Mutating a minibinder against a putative bacterial oxidoreductase

The target, a putative oxidoreductase from bacteria: MNYGDFMMQKRRLGAGGPEVSAIGYGAMGLSFGYGRTVPRDQAIAILRQAVELGVTFFDTAEAYAQGANEEVVGEALAPFGRDVVIATKFGFREGNPAQGLDSRPERIRAVAEASLRRLRRDRIDLFYQHRVDPAVPIEEVAGTVAALIAEGKVAHFGLSEAGVATIRRAHAVCPVPRCKASIRCSGASPRRKSCPACASWASRWCPSARWARAS

The starting minibinder: MINISALVPDVRPRPGRDEVSARRTYVSREGDDIVEYELDITLRRIDDDGNYMLSITQREIRRYPARR

The predicted pose of the binder on its target:
């Protein structure tokens, strides 16, 4: 069963990368809860059904329930191996948006290692800076991710919220085939008392084609 | 266990809309309880190149003992 012909069109993720569906799945809402939370089994079933519908791109983050979202995504998608592409994000202190930003090189590495474990993968397909950290030059962030790419732990680097000038600086150090840009989100954020990052998941894609074509 | 494919027809891209949503409730038996869930499915356009992000949120809204 498909979303029809237009829904599952494929495009390539970066030069030489795998094809991905035009519809990605944003996993943040699976960690959204009021009082009694959704059982893990149901979240896993939803993710697996998305794969069966032809979705091959999945977006998560350390900030989504401080890694718990990544664990659910990792378990759900493990059976599909290379047939799915997983993006995750770094950049919040202790993985908690309420505690501020932290994109120091040593923190980025720690997040990558933890995300690999939670996702049950030896490589993160797309690793985003969740939000630009003014305290750390973007070149240092990009250089750190470039090193992770050289080590085989990350396939591609992205920026979730960055202006054009910042993207250009980052790209010169570590090519950015796809980023999430700040886009005004018209949908209501789920009301949550403690997780600002949960409010912005759906509106932050910056297509790599925009960066590559508009040079 | 929710079957999201039954909800797909309600969330399709529409001209002039950046976001389409559908909301449904469903009931699940969990042990000796009947649990009601609210499901919110959102499809949001994320660029001008035909890329979309599907998101599903789910929350428990009511729980009561199963009737025999």
């Amino acid at each position: 069963m498909n979303y029809g012909d237009f829904m599952m069109q494929k495009r390539r993720l970066g030069a030489g990368g795998p094809e991905v569906s035009a519809i990605g799945y944003g996993a943040m809402g699976l960690s959204f809860g009021y009082g009694r939370t959704v059982p893990r089994d149901q979240a896993i079933a939803i993710l697996r059904q998305a794969v069966e519908l032809g979705v091959t791109f999945f977006d998560t983050a350390e900030a989504y329930a401080q890694g718990a979202n990544e664990e659910v995504v990792g378990e759900a998608l493990a059976p599909f191996g290379r047939d799915v592409v997983i993006a995750t994000k770094f950049g919040f202190r202790e993985g908690n948006p309420a505690q501020g930003l932290d994109s120091r090189p040593e923190r980025i590495r720690a997040v990558a290692e933890a995300s690999l474990r939670r996702l049950r993968r030896d490589r993160i397909d797309l690793f985003y800076q969740h939000r630009v950290d003014p305290a750390v030059p973007i070149e240092e962030v990009a250089g750190t991710v470039a090193a992770l790419i050289a080590e085989g732990k990350v396939a591609h680097f992205g920026l979730s919220e960055a202006g054009v000038a910042t993207i250009r600086r980052a790209h010169a150090v570590c090519p950015v085939p796809r980023c999430k840009a700040s886009i005004r989100c018209s949908g209501a954020s789920p009301r949550r008392k403690s997780c600002p990052a949960c409010a912005s998941w759906a509106s932050r894609w910056c297509p790599s084609a925009r960066w590559a074509r508009a040079s | 266990m929710i079957n999201i494919s039954a909800l797909v027809p309600d969330v399709r891209p529409r001209p002039g809309r950046d976001e389409v949503s559908a909301r449904r409730t469903y009931v699940s038996r969990e042990g000796d309880d009947i649990v009601e869930y609210e499901l919110d499915i959102t499809l949001r356009r994320i660029d001008d190149d035909g890329n979309y992000m599907l998101s599903i949120t789910q929350r428990e809204i009511r729980r009561y003992p199963a009737r025999r």

Every structure and effect described here comes from computational prediction, not from measurement.

Step 1. Phenylalanine was put in place of Gln58, in the binder's third strand. The glutamine had rested against the target's Val38 and hydrogen-bonded to its Gln42. Predicted affinity rose sharply, and the variant became the running best. Phe58 lay against the target's Leu30, Val38 and Ile46, and the pose shifted, costing a salt bridge from the binder's Glu60 to the target's Arg36. Covering these nonpolar side chains with an aromatic ring was probably worth more than the polar bonds given up.

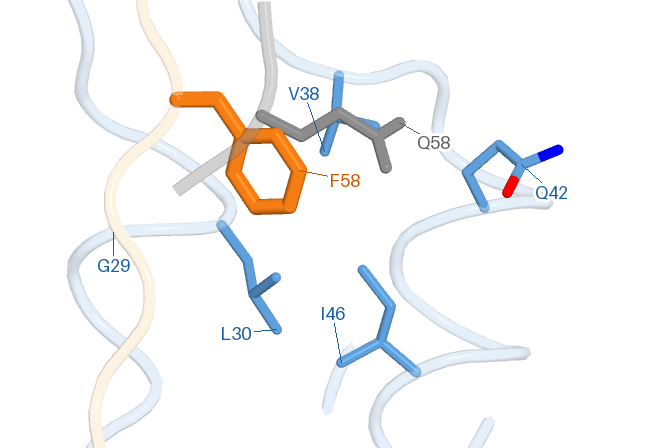
Phenylalanine in place of Gln58 near the target's Leu30, Val38, Gln42 and Ile46, with the old side chain gray, the new one orange and target residues blue. Each close-up shows one of several predicted models, with close polar atoms joined by dashes; the text follows the consensus of the predictions, so the two can differ.

Step 2. The binder received threonine in place of Ile4, asparagine in place of Leu54 and tyrosine in place of Arg63. Ile4, in the first helix, had touched the target's Ile46, Gln49, Ala50 and Leu53. Leu54, in the third strand, had lain against the target's Tyr25 and made backbone hydrogen bonds to its Gly24 and Gly26, while Arg63 had sat near the like charge of the target's Arg36. The variant ranked far worse and was dropped. It could not be placed reliably on the target. Turning two hydrophobic contact residues polar was a plausible cause, although the three effects could not be separated.

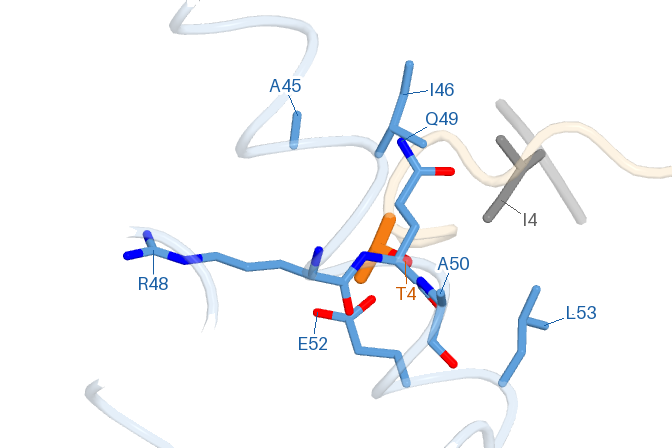
Threonine in place of Ile4, with the target's Ile46, Gln49, Ala50 and Leu53.

Step 3. Valine was tried in place of the binder's Ile46, a loop residue with no consistent target contact. Predicted affinity hardly moved, and isoleucine stayed. Val46 touched the target's Trp205, but this contact apparently added little.

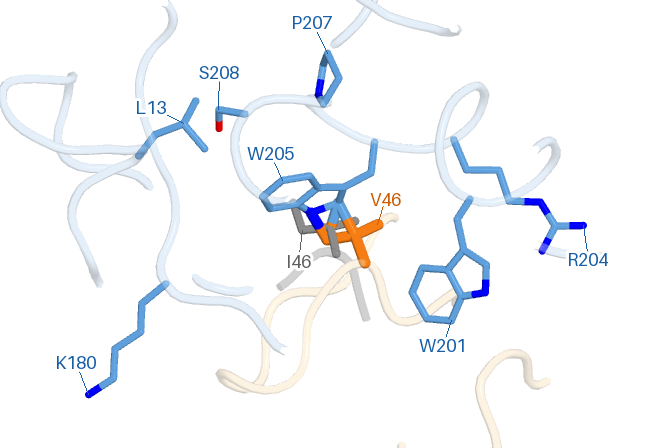
Valine in place of the binder's Ile46, near the target's Trp201 and Trp205.

Step 4. Glutamine went in place of Asn3, a binder loop residue that only grazed the target's Gln49. The mutation was predicted to be harmless but offered no gain, and was not kept. Gln3 grazed the same residue, so lengthening the amide side chain seemed to find nothing new.

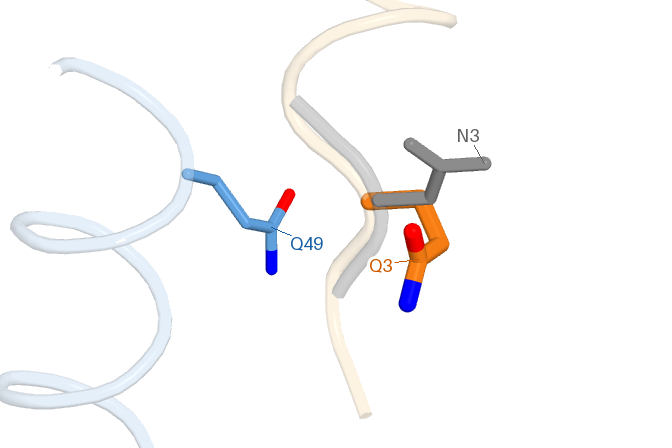
Glutamine in place of Asn3, beside the target's Gln49.

Step 5. The binder's third strand took methionine in place of Tyr52 and proline in place of Leu54. The old residues had paired through their backbones with the target's Ala22, Gly24 and Gly26, and their side chains had touched its Phe6 and Tyr25, respectively. Predicted affinity fell steeply, and both mutations were discarded. No dependable pose emerged. Proline was the likelier culprit, since it lacks the backbone NH needed for strand pairing and fits poorly in a sheet.

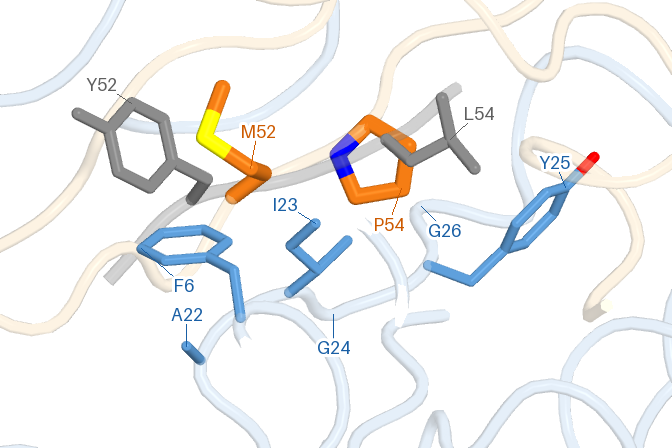
Methionine in place of Tyr52 and proline in place of Leu54, along the target's Ala22 to Gly26.

Step 6. Glutamine was put in place of Gly50, a binder loop residue whose backbone hydrogen-bonded to the target's Arg11. The variant ranked about the same, leaving the running best unchanged. Gln50 kept the bond, as might be expected of an interaction that needs no side chain.

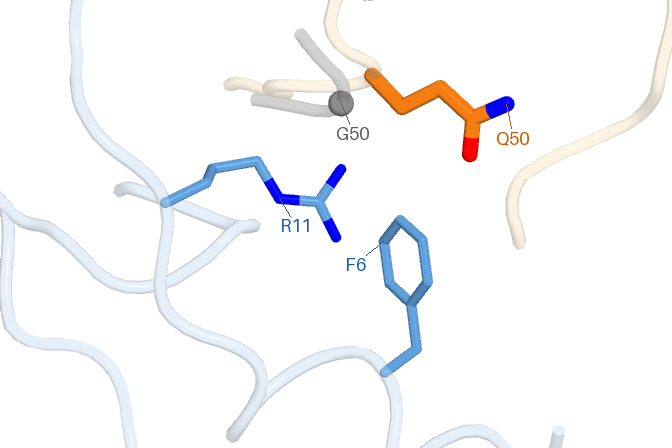
Glutamine in place of Gly50, with the target's Phe6 and Arg11.

Step 7. The binder's first helix received leucine in place of Ile4 and methionine in place of Val8. Ile4 had lain against the target's helix from Ile46 to Leu53, with a backbone hydrogen bond to Gln49, and Val8 had touched the target's Tyr3. The variant was predicted to bind better and became the running best. Leu4 kept the bond and the contacts with the target's Gln49, Ala50 and Leu53, while Met8 only brushed its Tyr3, Ile23 and Leu53. Elsewhere, the binder's Asn51 reached the target's Leu13. These contacts did not clearly explain the gain. Both new residues suit a helix better than their beta-branched predecessors, which may have helped, but neither was tested alone.

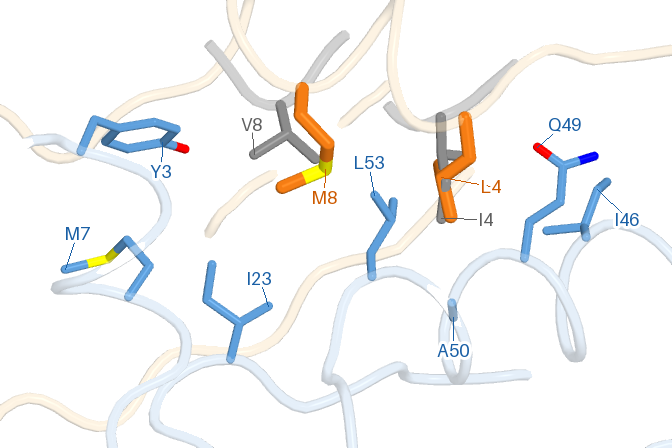
Leucine in place of Ile4 and methionine in place of Val8, with the target's Tyr3, Ile23, Gln49, Ala50 and Leu53.

Step 8. Aspartate was tried in place of the binder's Gly50, whose backbone was bonded to the target's Arg11. Predicted affinity was essentially unchanged, and glycine remained. Asp50 lost that bond and made only glancing contact with the target's Phe6, Arg11 and Ala22. No salt bridge appeared, a reminder that opposite charges do not pair merely by being neighbors.

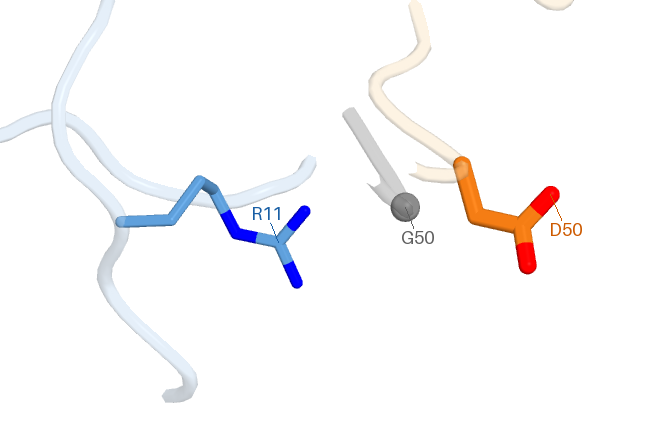
Aspartate in place of Gly50, next to the target's Arg11.

Step 9. The binder's strands took methionine in place of Leu43, methionine in place of Tyr52 and aspartate in place of Ser55. Leu43 had touched the target's Ile23, Tyr52 had paired with the backbone of its Ala22 and Gly24, and Ser55 had skimmed its Gly26. The set was predicted to be neutral and was not carried forward. Met43 and Asp55 made the same contacts as their predecessors, while Met52 preserved the pairing and touched the target's Phe6 and Ile23. This tolerance of Met52 strengthened the case against proline in step 5.

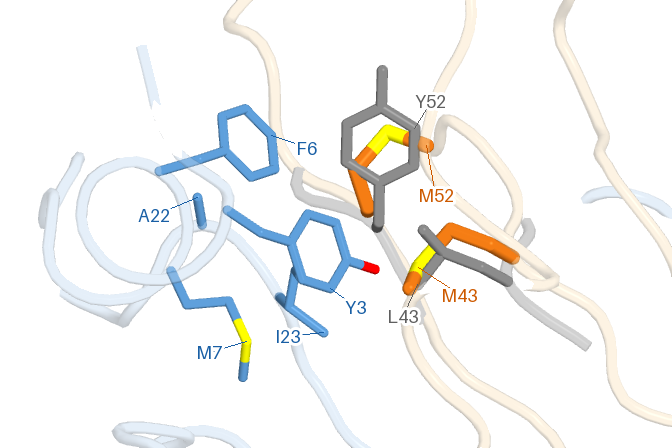
Methionine in place of both Leu43 and Tyr52, near the target's Phe6, Ala22 and Ile23.

Step 10. The binder received valine in place of Tyr26, aspartate in place of Ser28 and glutamate in place of Met53. The first two, in the first strand, had hydrogen-bonded to the target's Gln42. Met53, in the third, had covered the target's Gly24, Tyr25, Gly26, Phe57 and Trp201. Predicted affinity was lower, so the running best stood. Asp28 kept its bond, but Val26 made no lasting contact, and Glu53 rested only on the target's Gly26, close to the negative charge of its Asp59. Lost nonpolar packing and charge repulsion were likely causes, though losing Tyr26 may also have mattered.

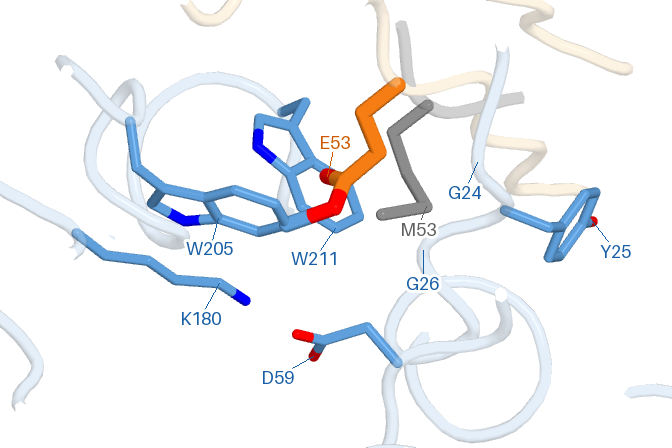
Glutamate in place of Met53, with the target's Gly24, Tyr25, Gly26 and Asp59.

Step 11. Phenylalanine went in place of the binder's Tyr52, whose backbone paired with the target's Ala22 and Gly24. The ranking stayed level, and the mutation was set aside. Phe52 held the pairing and touched the target's Phe6, suggesting that the hydroxyl had contributed little.

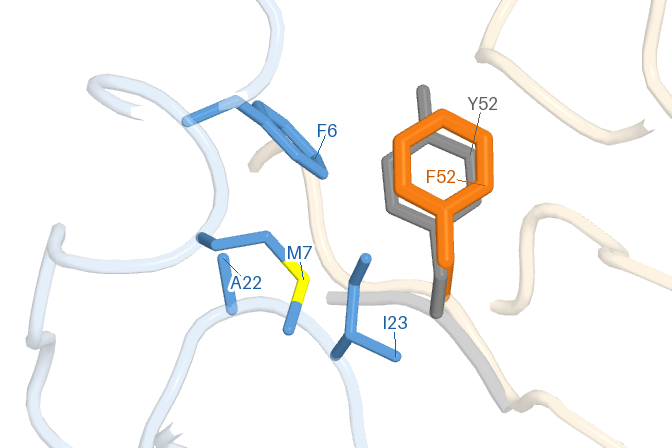
Phenylalanine in place of Tyr52, beside the target's Phe6, Ala22 and Ile23.

Step 12. The binder took glutamate in place of Pro9, alanine in place of Asp10 and, again, phenylalanine in place of Tyr52. Pro9 and Asp10, in the first helix, had made no regular target contact, and Tyr52 had paired with the target's Ala22 and Gly24. Predicted affinity rose, and all three mutations entered the running best. Glu9 grazed the target's Tyr3, Ala10 stayed clear, and Phe52 kept the pairing. The binder's Met8 now settled against the target's Ile23. Because Phe52 alone had made no difference, the gain probably involved the other two mutations, which may have steadied the helix and seated Met8 better.

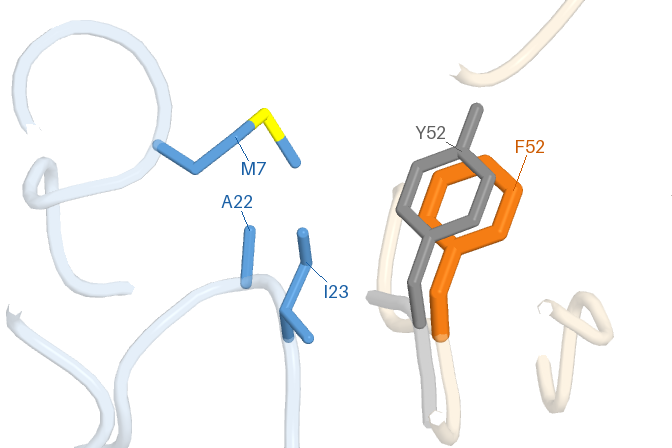
Phenylalanine in place of Tyr52, with the target's Met7, Ala22 and Ile23.

Step 13. Two binder loops were mutated, with tryptophan in place of Ile2 and tryptophan in place of Asp48. Ile2 had lain on the target's Ile46 and made a backbone hydrogen bond to its Gln49, whereas Asp48 had no persistent contact. The pair was predicted to be very harmful and was rejected. The modelled pose was too uncertain to read. Either bulky ring might have crowded the interface or disturbed its own loop.

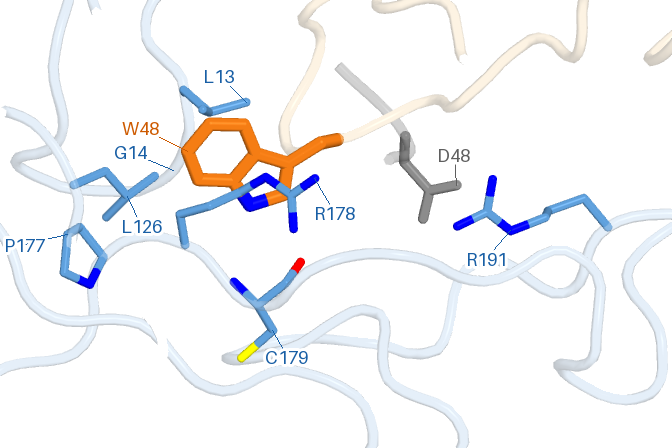
Tryptophan in place of Asp48, near the target's Leu13, Pro177 and Arg178.

Step 14. Threonine was put in place of the binder's Leu4, which lay against the target's Gln49, Ala50 and Leu53. The variant was predicted to bind worse, and leucine was retained. Thr4 added a hydrogen bond to the target's Gln49 but lost contact with its Ala50. A small polar side chain probably covered this largely nonpolar patch less well than leucine or isoleucine, which may also account for part of the loss in step 2.

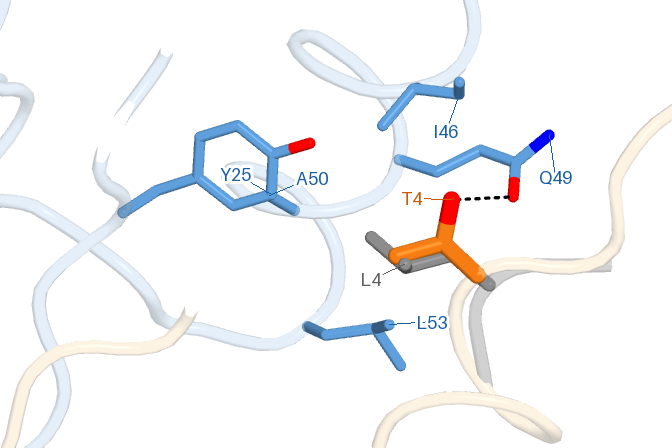
Threonine in place of Leu4, with the target's Gln49, Ala50 and Leu53.

Step 15. The binder received glutamate in place of Asp18, threonine in place of Asp49 and histidine in place of Phe52. Of the two loop residues, Asp18 had no stable contact and Asp49 had a backbone hydrogen bond to the target's Arg11. Phe52 had paired with the target's Ala22 and Gly24. Predicted affinity held steady, and none was adopted. Glu18 brushed the target's Ser182 and Ile183, while Thr49 and His52 kept the backbone bonds, which seemed to matter more than the side chains.

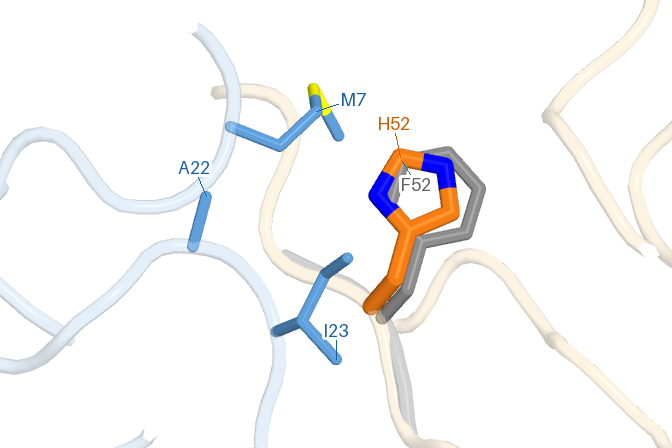
Histidine in place of Phe52, near the target's Met7, Ala22 and Ile23.

Step 16. Glutamine was tried in place of the binder's Ile46, which by now lightly touched the target's Leu13. The variant ranked no better or worse and was not kept. Like valine before it, Gln46 reached the target's Trp205, so this loop position appeared to accept polar and nonpolar side chains alike.

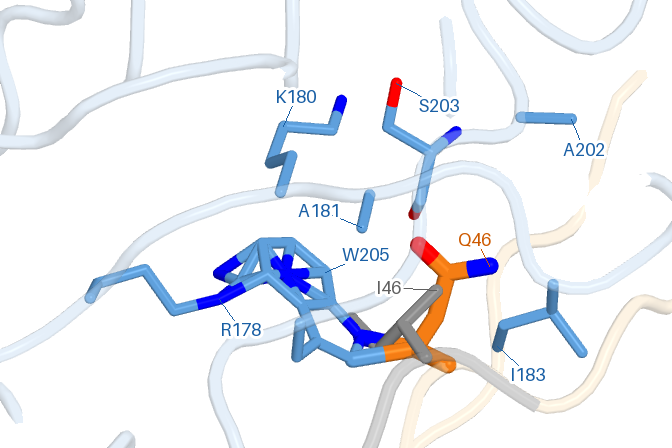
Glutamine in place of the binder's Ile46, with the target's Lys180, Ser203 and Trp205.

Step 17. The binder took leucine in place of Arg12, asparagine in place of Asp47 and lysine in place of Phe58. In the loops, Arg12 had rested on the target's Tyr3 and Asp47 had grazed its Leu13, while Phe58 had covered the target's Val38 and Ile46. Predicted affinity fell, and the running best was unchanged. The pose shifted, with Leu12 still on the target's Tyr3 and Asn47 against its Cys179. Lys58 touched the target's Thr37 and Val38 and hydrogen-bonded to its Gln42, but left its Ile46. This resembled step 1 in reverse, making the lost ring the leading suspect among the three mutations.

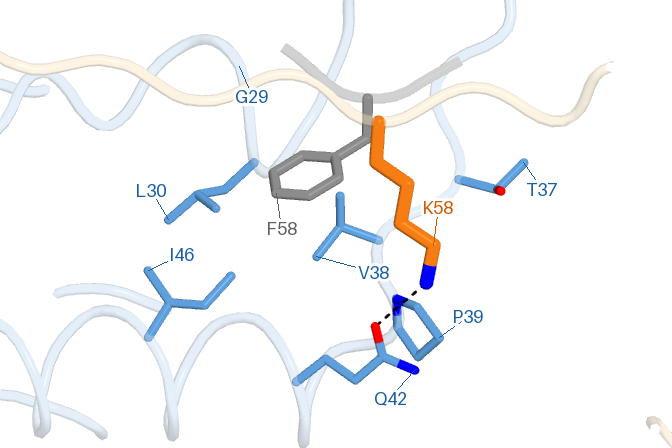
Lysine in place of Phe58, among the target's Thr37, Val38, Gln42 and Ile46.

The best design overall came from step 12. It carried Leu4, Met8, Glu9, Ala10, Phe52 and Phe58, and was predicted to bind far better than the starting design.

Its sequence: MINLSALMEAVRPRPGRDEVSARRTYVSREGDDIVEYELDITLRRIDDDGNFMLSITFREIRRYPARR

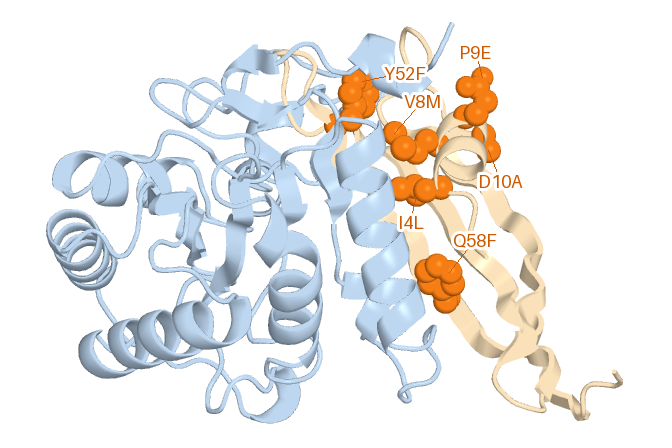
The whole final complex, with the target pale blue, the binder pale orange and the side chains that differ from the start as orange spheres.

For this target, the predictions favor a binder strand paired with the target's Ala22, Gly24 and Gly26 and supported by hydrophobic side chains. Binder position 52 accepted tyrosine, phenylalanine, methionine or histidine with the pairing intact. The best design kept Met53 over the target's Tyr25 and Phe57, and Leu54 against its Tyr25. The clearest single gain came from phenylalanine at binder position 58, facing the target's Val38 and Ile46. At the binder's N-terminal end, the predictions favor keeping Ile2 and placing leucine at position 4, against the target's Ala50 and Leu53. Methionine at 8 and helix-friendly residues at 9 and 10 were helpful as parts of combinations, while positions 3, 46 and 50 offered no gain.

The predictions argue against threonine at binder position 4 and, from combined mutations only, against proline or asparagine at 54, an acid at 53 near the target's Asp59, lysine at 58 and tryptophans at 2 and 48 together. At positions 4 and 58, they favor nonpolar coverage over an extra hydrogen bond.